Designing a minibinder against a Natrinema output domain

A phenylalanine on a short helix is the landmark of this site, with prolines, a tyrosine and several acidic residues around it. The target is a halobacterial output domain-containing protein from Natrinema, possibly just one domain of it, and the binder has 67 residues in four helices.

Target sequence: MNTDADQITIDATSSPSESIVMEIAKRDNTSPFEMQPLYEVIDPEALDTLFKRGMKGDVMFEYAGYEVTVTGSTSNEILLSGADGE

Starting binder: SDRLIERAVRLAELFGIRTLERFLERMAAADDELDEELRELYREILEFFRRNPDRVRRAYEEIRRRR

Every structure and every verdict on binding here comes from computation, with nothing measured. Each mutant is compared with the baseline, the best design so far. Replacements are always in the binder, and the residues they touch belong to the target.

1. What does Glu13Asp do in helix 1, where the glutamate rests on the target's Pro37 and hydrogen-bonds to Tyr39, including backbone to backbone? It is expected to make little difference, and the baseline stays. Aspartate keeps only the backbone bond, while the binder's Arg64 trades a salt bridge with Asp43 for a hydrogen bond to Tyr39. The glutamate's side-chain contacts seem dispensable.

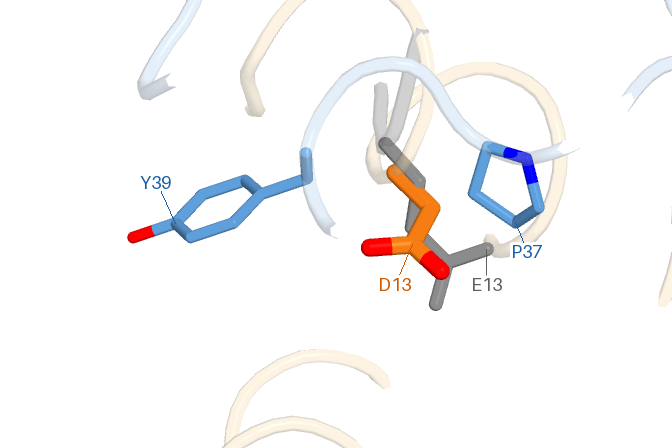
Glu13Asp beside the target's Pro37 and Tyr39, with the old side chain gray, the new one orange and target residues blue. Only one of the repeated predictions is pictured each time, with dashes for its possible hydrogen bonds; the text goes by what most predictions agree on, which may be fewer bonds.

2. How do Glu13Pro, Leu14Ala, Met27Arg and Leu38Phe fare together? Besides the Glu13 contacts, these positions supply Leu14 against the target's Val21, Pro32 and Pro37, Met27 grazing Met22, and Leu38 against Phe33. The set is expected to hurt and is dropped. No reliable bound structure emerges. Proline cannot donate a backbone hydrogen bond and alanine fills less space than leucine, but neither is tested alone.

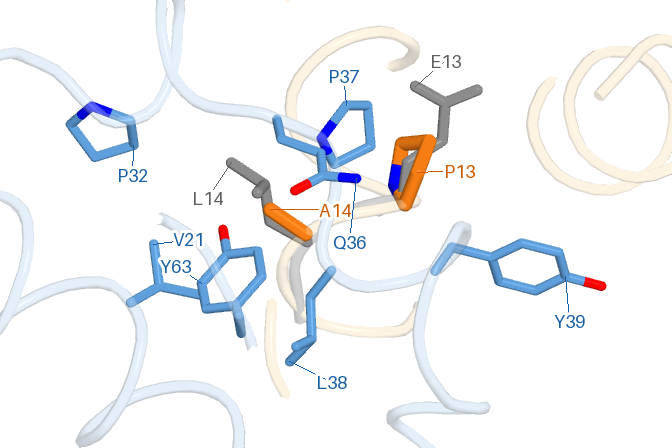
Leu14Ala and Glu13Pro near the target's Val21, Pro32, Pro37 and Tyr39.

3. What about Phe15Tyr with Thr19Ser? Phe15 lies against the target's Ser17, Glu18 and Val21, with a backbone hydrogen bond to Ser17, while Thr19 only brushes Ser15 and Asp48. The pair is expected to hurt, so the baseline holds. The binder's placement becomes uncertain. Tyrosine's hydroxyl may fit poorly here, though the serine could also matter.

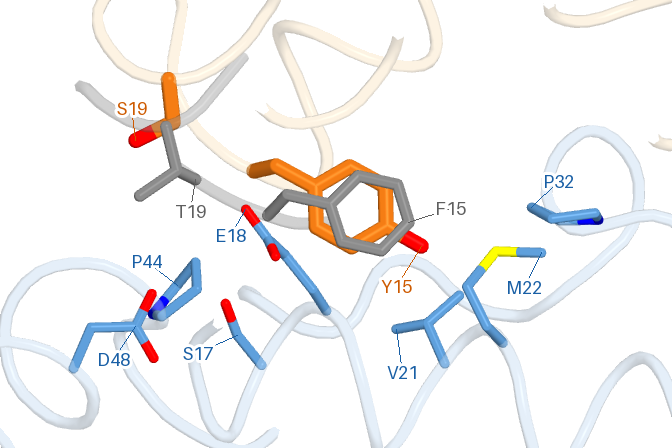
Phe15Tyr and Thr19Ser with the target's Ser17, Glu18, Val21 and Asp48.

4. Leu38 in helix 3 touches the target's Phe33, and Tyr60 in helix 4 grazes Glu45, so what follows from Leu38Glu and Tyr60Trp? They are expected to help, and this mutant becomes the baseline. The contacts do not explain why: Glu38 finds no steady partner, Trp60 still only grazes Glu45, and the binder's Arg64 loses its salt bridge to Asp43.

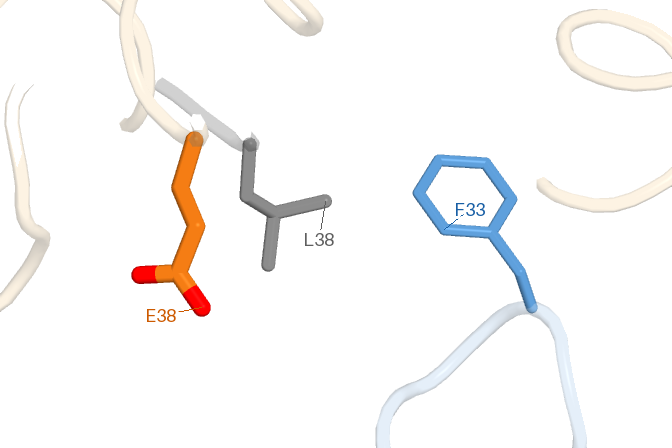
Leu38Glu beside the target's Phe33.

5. What happens with Arg10Lys and Leu11Glu in helix 1? Arg10 lies against the target's Phe33 and Pro37 and hydrogen-bonds to the backbone of Phe33 and Met35, while Leu11 also touches Phe33. This is expected to hurt badly and is discarded. No trustworthy complex is predicted. Lysine lacks arginine's flat, branched donor group, and glutamate puts charge against a nonpolar ring, so either could be responsible.

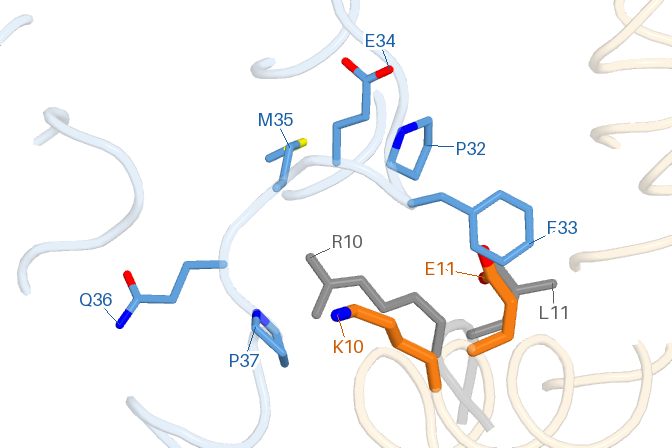
Arg10Lys and Leu11Glu near the target's Phe33, Met35 and Pro37.

6. What is the effect of Phe15Asn alone, at the ring that covers the target's Ser17, Glu18 and Val21? It is expected to hurt greatly, leaving the baseline unchanged. The binder has no dependable position on the target. A small polar amide probably cannot replace the ring's broad nonpolar surface over Val21.

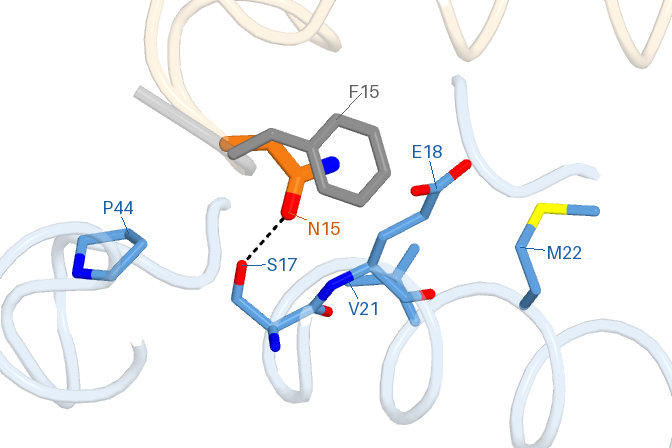
Phe15Asn facing the target's Ser17, Glu18 and Val21.

7. How does the combination of Arg10Met, Arg18Trp, Ile45Trp and Arg64Val do? Arg10 bonds to the target's backbone at Phe33 and Met35, Arg18 has a salt bridge and backbone bond with Glu45, Ile45 touches Phe33, and Arg64 skims Tyr39. The mutant is expected to hurt severely and is set aside. Its bound arrangement is unresolved. Losing Arg10's bonds, crowding Phe33 and removing positive charge near an acidic target are all plausible causes.

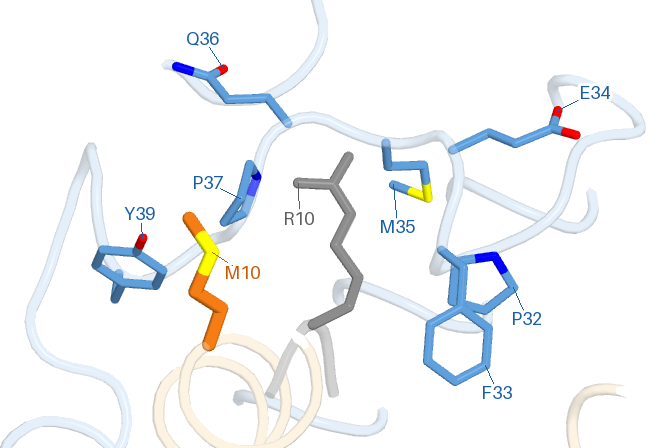
Arg10Met with the target's Phe33, Met35 and Pro37.

8. What do Arg10Ile and Leu14Phe bring, given that Arg10 meets the target's Phe33, Met35 and Pro37, and Leu14 sits among Val21, Pro32 and Pro37? They are expected to hurt and are not kept. The prediction settles on no convincing complex. Isoleucine's side chain offers no hydrogen bonds, and phenylalanine may be too bulky for the space.

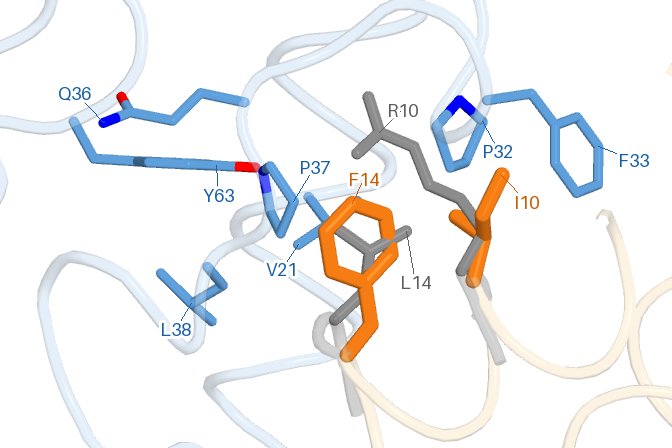
Leu14Phe and Arg10Ile near the target's Val21, Pro32, Phe33 and Pro37.

9. What of Leu14His by itself, in that same hollow between the target's Val21, Pro32 and Pro37? It is expected to help and gives the new baseline. Histidine retains those contacts, reaches Met35, and hydrogen-bonds to the backbone of the target's Pro32 and Leu38. A compact ring that both fills the hollow and satisfies its polar groups probably explains the gain, even though the binder's Ile17 and Arg18 lose backbone bonds to Glu45.

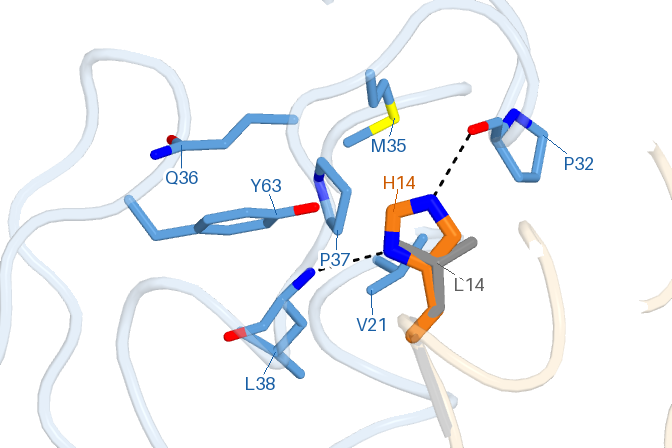
Leu14His among the target's Val21, Pro32, Met35, Pro37 and Leu38.

10. Where do Arg7His, Glu13Phe, Ile17Ala and Arg18Lys lead? Arg7 touches the target's Phe33, Glu13 meets Pro37 and the Tyr39 backbone, and Ile17 and Arg18 now only brush Glu45. Together they are expected to hurt, so the baseline stands. His7 still touches Phe33, and positions 17 and 18 remain marginal. Phe13 keeps the backbone bond but leaves Pro37, a possible contributor that this mutant cannot isolate.

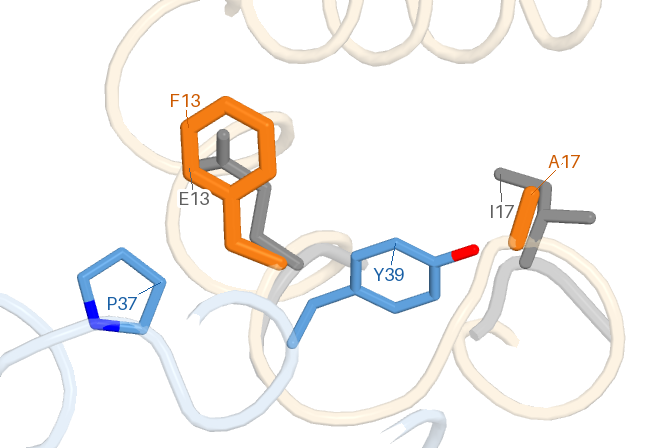
Glu13Phe and Ile17Ala, with the target's Pro37 and Tyr39.

11. What does Arg18Pro change near the start of helix 2, where arginine makes only glancing contact with the target's Glu45? The effect is expected to be about neutral, and the baseline is retained. Proline rests against Glu45. The arginine's charge apparently adds little here, and a helix's first turn often tolerates proline.

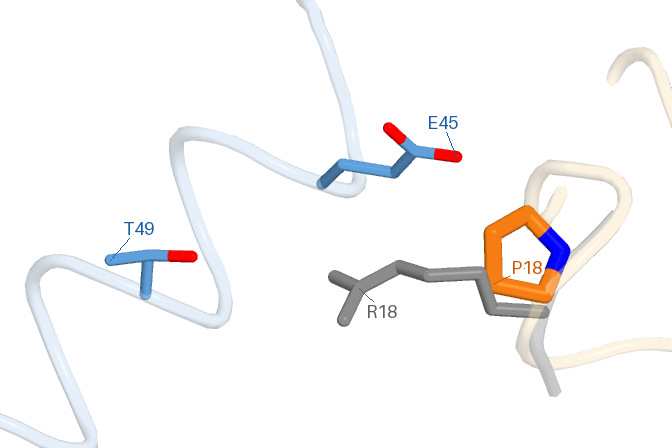
Arg18Pro beside the target's Glu45 and Thr49.

12. How do Glu13Ile and Met27Lys compare, when Glu13 touches the target's Pro37 and bonds to the Tyr39 backbone, and Met27 grazes Met22? The pair is expected to hurt a great deal and is dropped. Ile13 contacts Pro37 and Tyr39 but loses the backbone bond, Lys27 leans on Met22, and the binder's Arg67 loses a salt bridge to Glu40. Isoleucine's branching may hold the backbones apart, although lysine may share the blame.

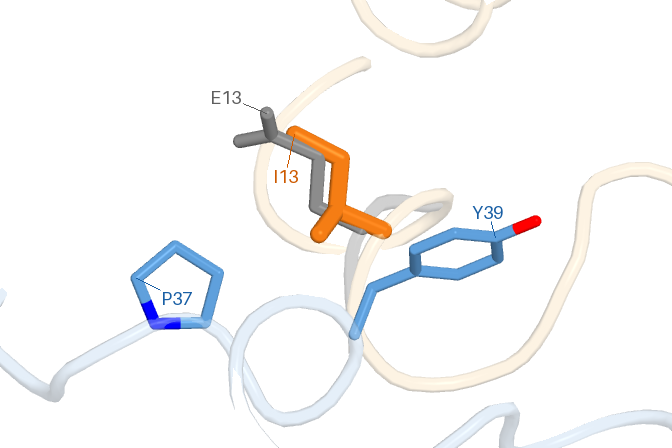
Glu13Ile beside the target's Pro37 and Tyr39.

13. What results from Glu13Ala, Phe23Val, Leu41Arg and Ile45Val? Glu13 meets the target's Pro37 and Tyr39, Phe23 covers Glu18 and Met22, and Leu41 and Ile45 flank Phe33. This mutant is expected to help greatly and takes over as the baseline. Ala13 preserves the Pro37 contact and backbone bond, Val45 stays on Phe33, and Val23 only skims Glu18. Arg41 touches Phe33 and adds a salt bridge to Glu34. The binder's Ile17 and Arg18 regain backbone bonds to Glu45, and its Met27 reaches Glu18. Closer seating and better charge matching are likely reasons, but no single replacement earns the credit.

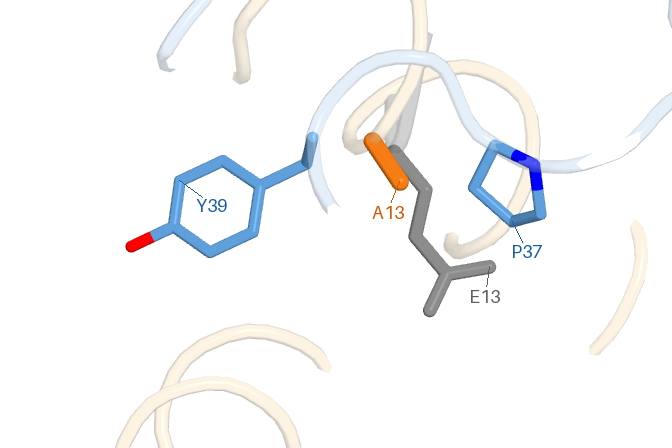
Glu13Ala beside the target's Pro37 and Tyr39.

14. What about Phe15Thr, Gly16Lys, Ile17Arg and Arg41Ile? Phe15 covers the target's Glu18 and Val21, the loop residue Gly16 grazes Pro44 and Glu45, Ile17 has a backbone bond to Glu45, and Arg41 meets Phe33 and Glu34. They are expected to hurt heavily and are discarded. The binding geometry becomes uncertain. Removing the ring, already costly with asparagine, is one suspect, alongside a less flexible loop and the forfeited salt bridge.

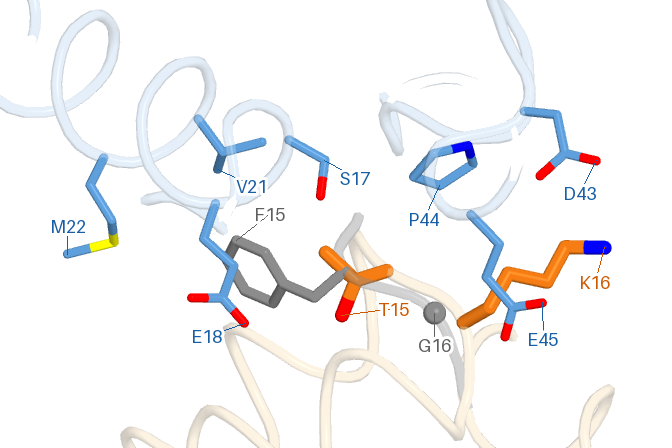
Phe15Thr and Gly16Lys near the target's Glu18, Val21, Pro44 and Glu45.

15. What does Arg64Phe do in helix 4, where arginine lies against the target's Tyr39? It is expected to hurt, and arginine stays. Phenylalanine also touches Tyr39, so the contacts offer no explanation. Positive charge may simply suit this acidic target better.

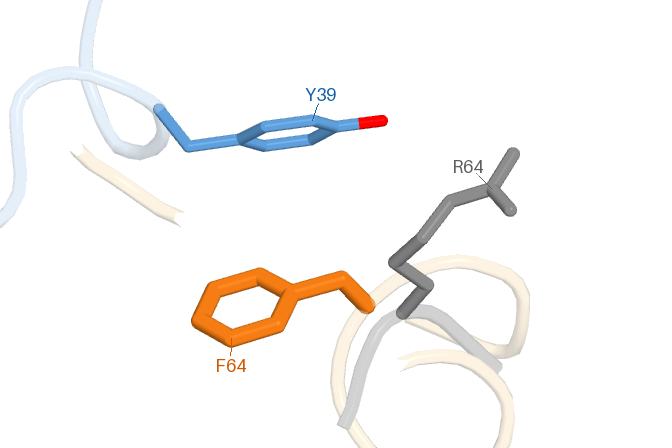
Arg64Phe beside the target's Tyr39.

16. How do Arg10Ser and His14Asn fare? Arg10 bonds to the target's backbone at Phe33 and Met35, and His14 fills its hollow while bonding to Pro32 and Leu38. The pair is expected to hurt sharply and is not kept. Ser10 makes no lasting contact. Asn14 keeps histidine's hydrogen bonds, but of its nonpolar contacts only Val21 remains. Those bonds alone seem insufficient when both side chains shrink.

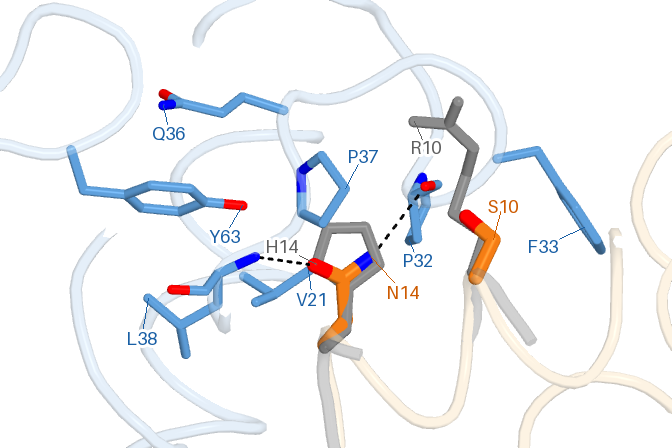
His14Asn and Arg10Ser near the target's Val21, Pro32, Phe33, Pro37 and Leu38.

17. What is the result of Leu11His, at a leucine resting on the target's Phe33? It is expected to hurt badly, so leucine remains. No credible docked structure is found. As with the earlier glutamate, a polar group probably suits this spot against the ring poorly.

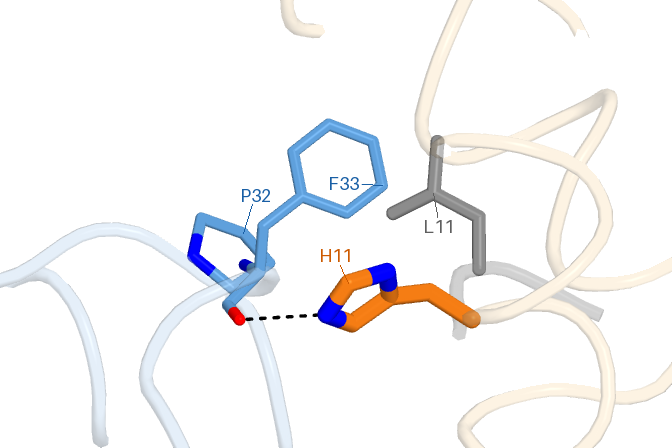
Leu11His beside the target's Pro32 and Phe33.

18. What comes of Arg7Ile, Arg10Tyr, Gly16Ser and Ile17Leu? Both arginines touch the target's Phe33, Arg10 bonds to the Phe33 and Met35 backbone, Gly16 skims Pro44 and Glu45, and Ile17 bonds to Glu45. The set is expected to hurt greatly, and the baseline holds. Ile7 and Tyr10 still touch Phe33, but Tyr10 keeps only the Met35 bond. Ser16 meets Glu45, while the binder's positions 17 and 18 lose their bonds to it, and its Glu38 loses one to Ser31. These losses may outweigh a new bond from His14 to the target's Tyr63.

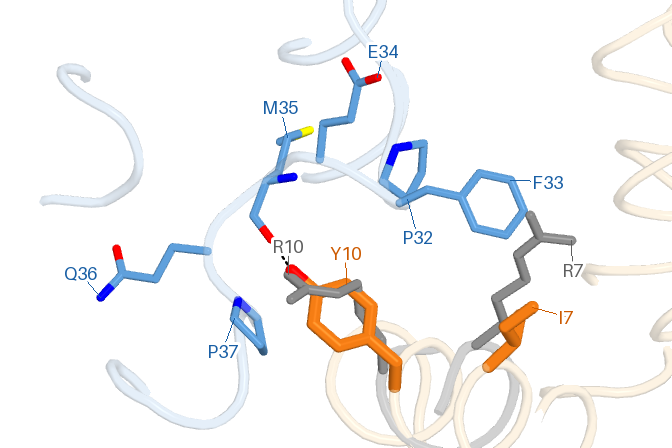
Arg10Tyr and Arg7Ile near the target's Phe33, Met35 and Pro37.

19. What do Tyr42Arg and Arg67Leu do, with Tyr42 against the target's Phe33 and the terminal Arg67 against Tyr39? They are expected to leave binding about the same, and the baseline stays. Both new side chains keep those contacts, which suggests some freedom at these positions, though opposing effects could cancel.

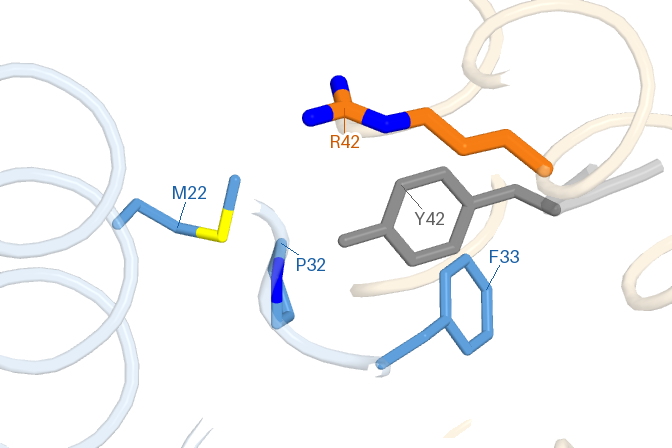
Tyr42Arg near the target's Met22, Pro32 and Phe33.

The best design is mutant 13, which is predicted to bind far better than the start, with a confidently modelled interface. It carries Glu13Ala, Leu14His, Phe23Val, Leu38Glu, Leu41Arg, Ile45Val and Tyr60Trp.

Final binder: SDRLIERAVRLAAHFGIRTLERVLERMAAADDELDEEERERYREVLEFFRRNPDRVRRAWEEIRRRR

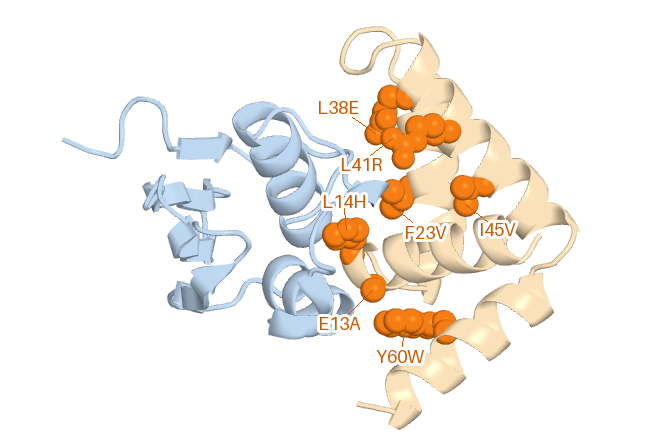
The whole final complex, with the target pale blue, the binder pale orange and side chains that differ from the start as orange spheres.

The predictions favor surrounding the target's Phe33 with the binder's Arg7, Arg10, Leu11, Arg41, Tyr42 and Val45. Nonpolar leucine is preferred at position 11. Arginine at 10 supplies both surface contact and bonds to the target's backbone, and every mutant replacing it ranks lower, though always with other changes present. Nearby, Arg41 pairs with the target's Glu34, and Glu38 bonds to its Ser31.

Along the rest of helix 1, the models favor a small residue at 13 that preserves the backbone bond to the target's Tyr39, histidine at 14 for both fit and hydrogen bonding, and phenylalanine at 15 over Val21. Farther out, the binder's Arg26 pairs with Glu18, its backbone at 17 and 18 bonds to Glu45, and its Trp60, Arg64 and Arg67 meet Tyr39, with arginine preferred to phenylalanine at 64. Positions 18, 42 and 67 look more tolerant. The clearest predicted penalties come from polar residues at 11 or 15, while proline or bulky side chains at 13 and replacements for Gly16 also call for caution.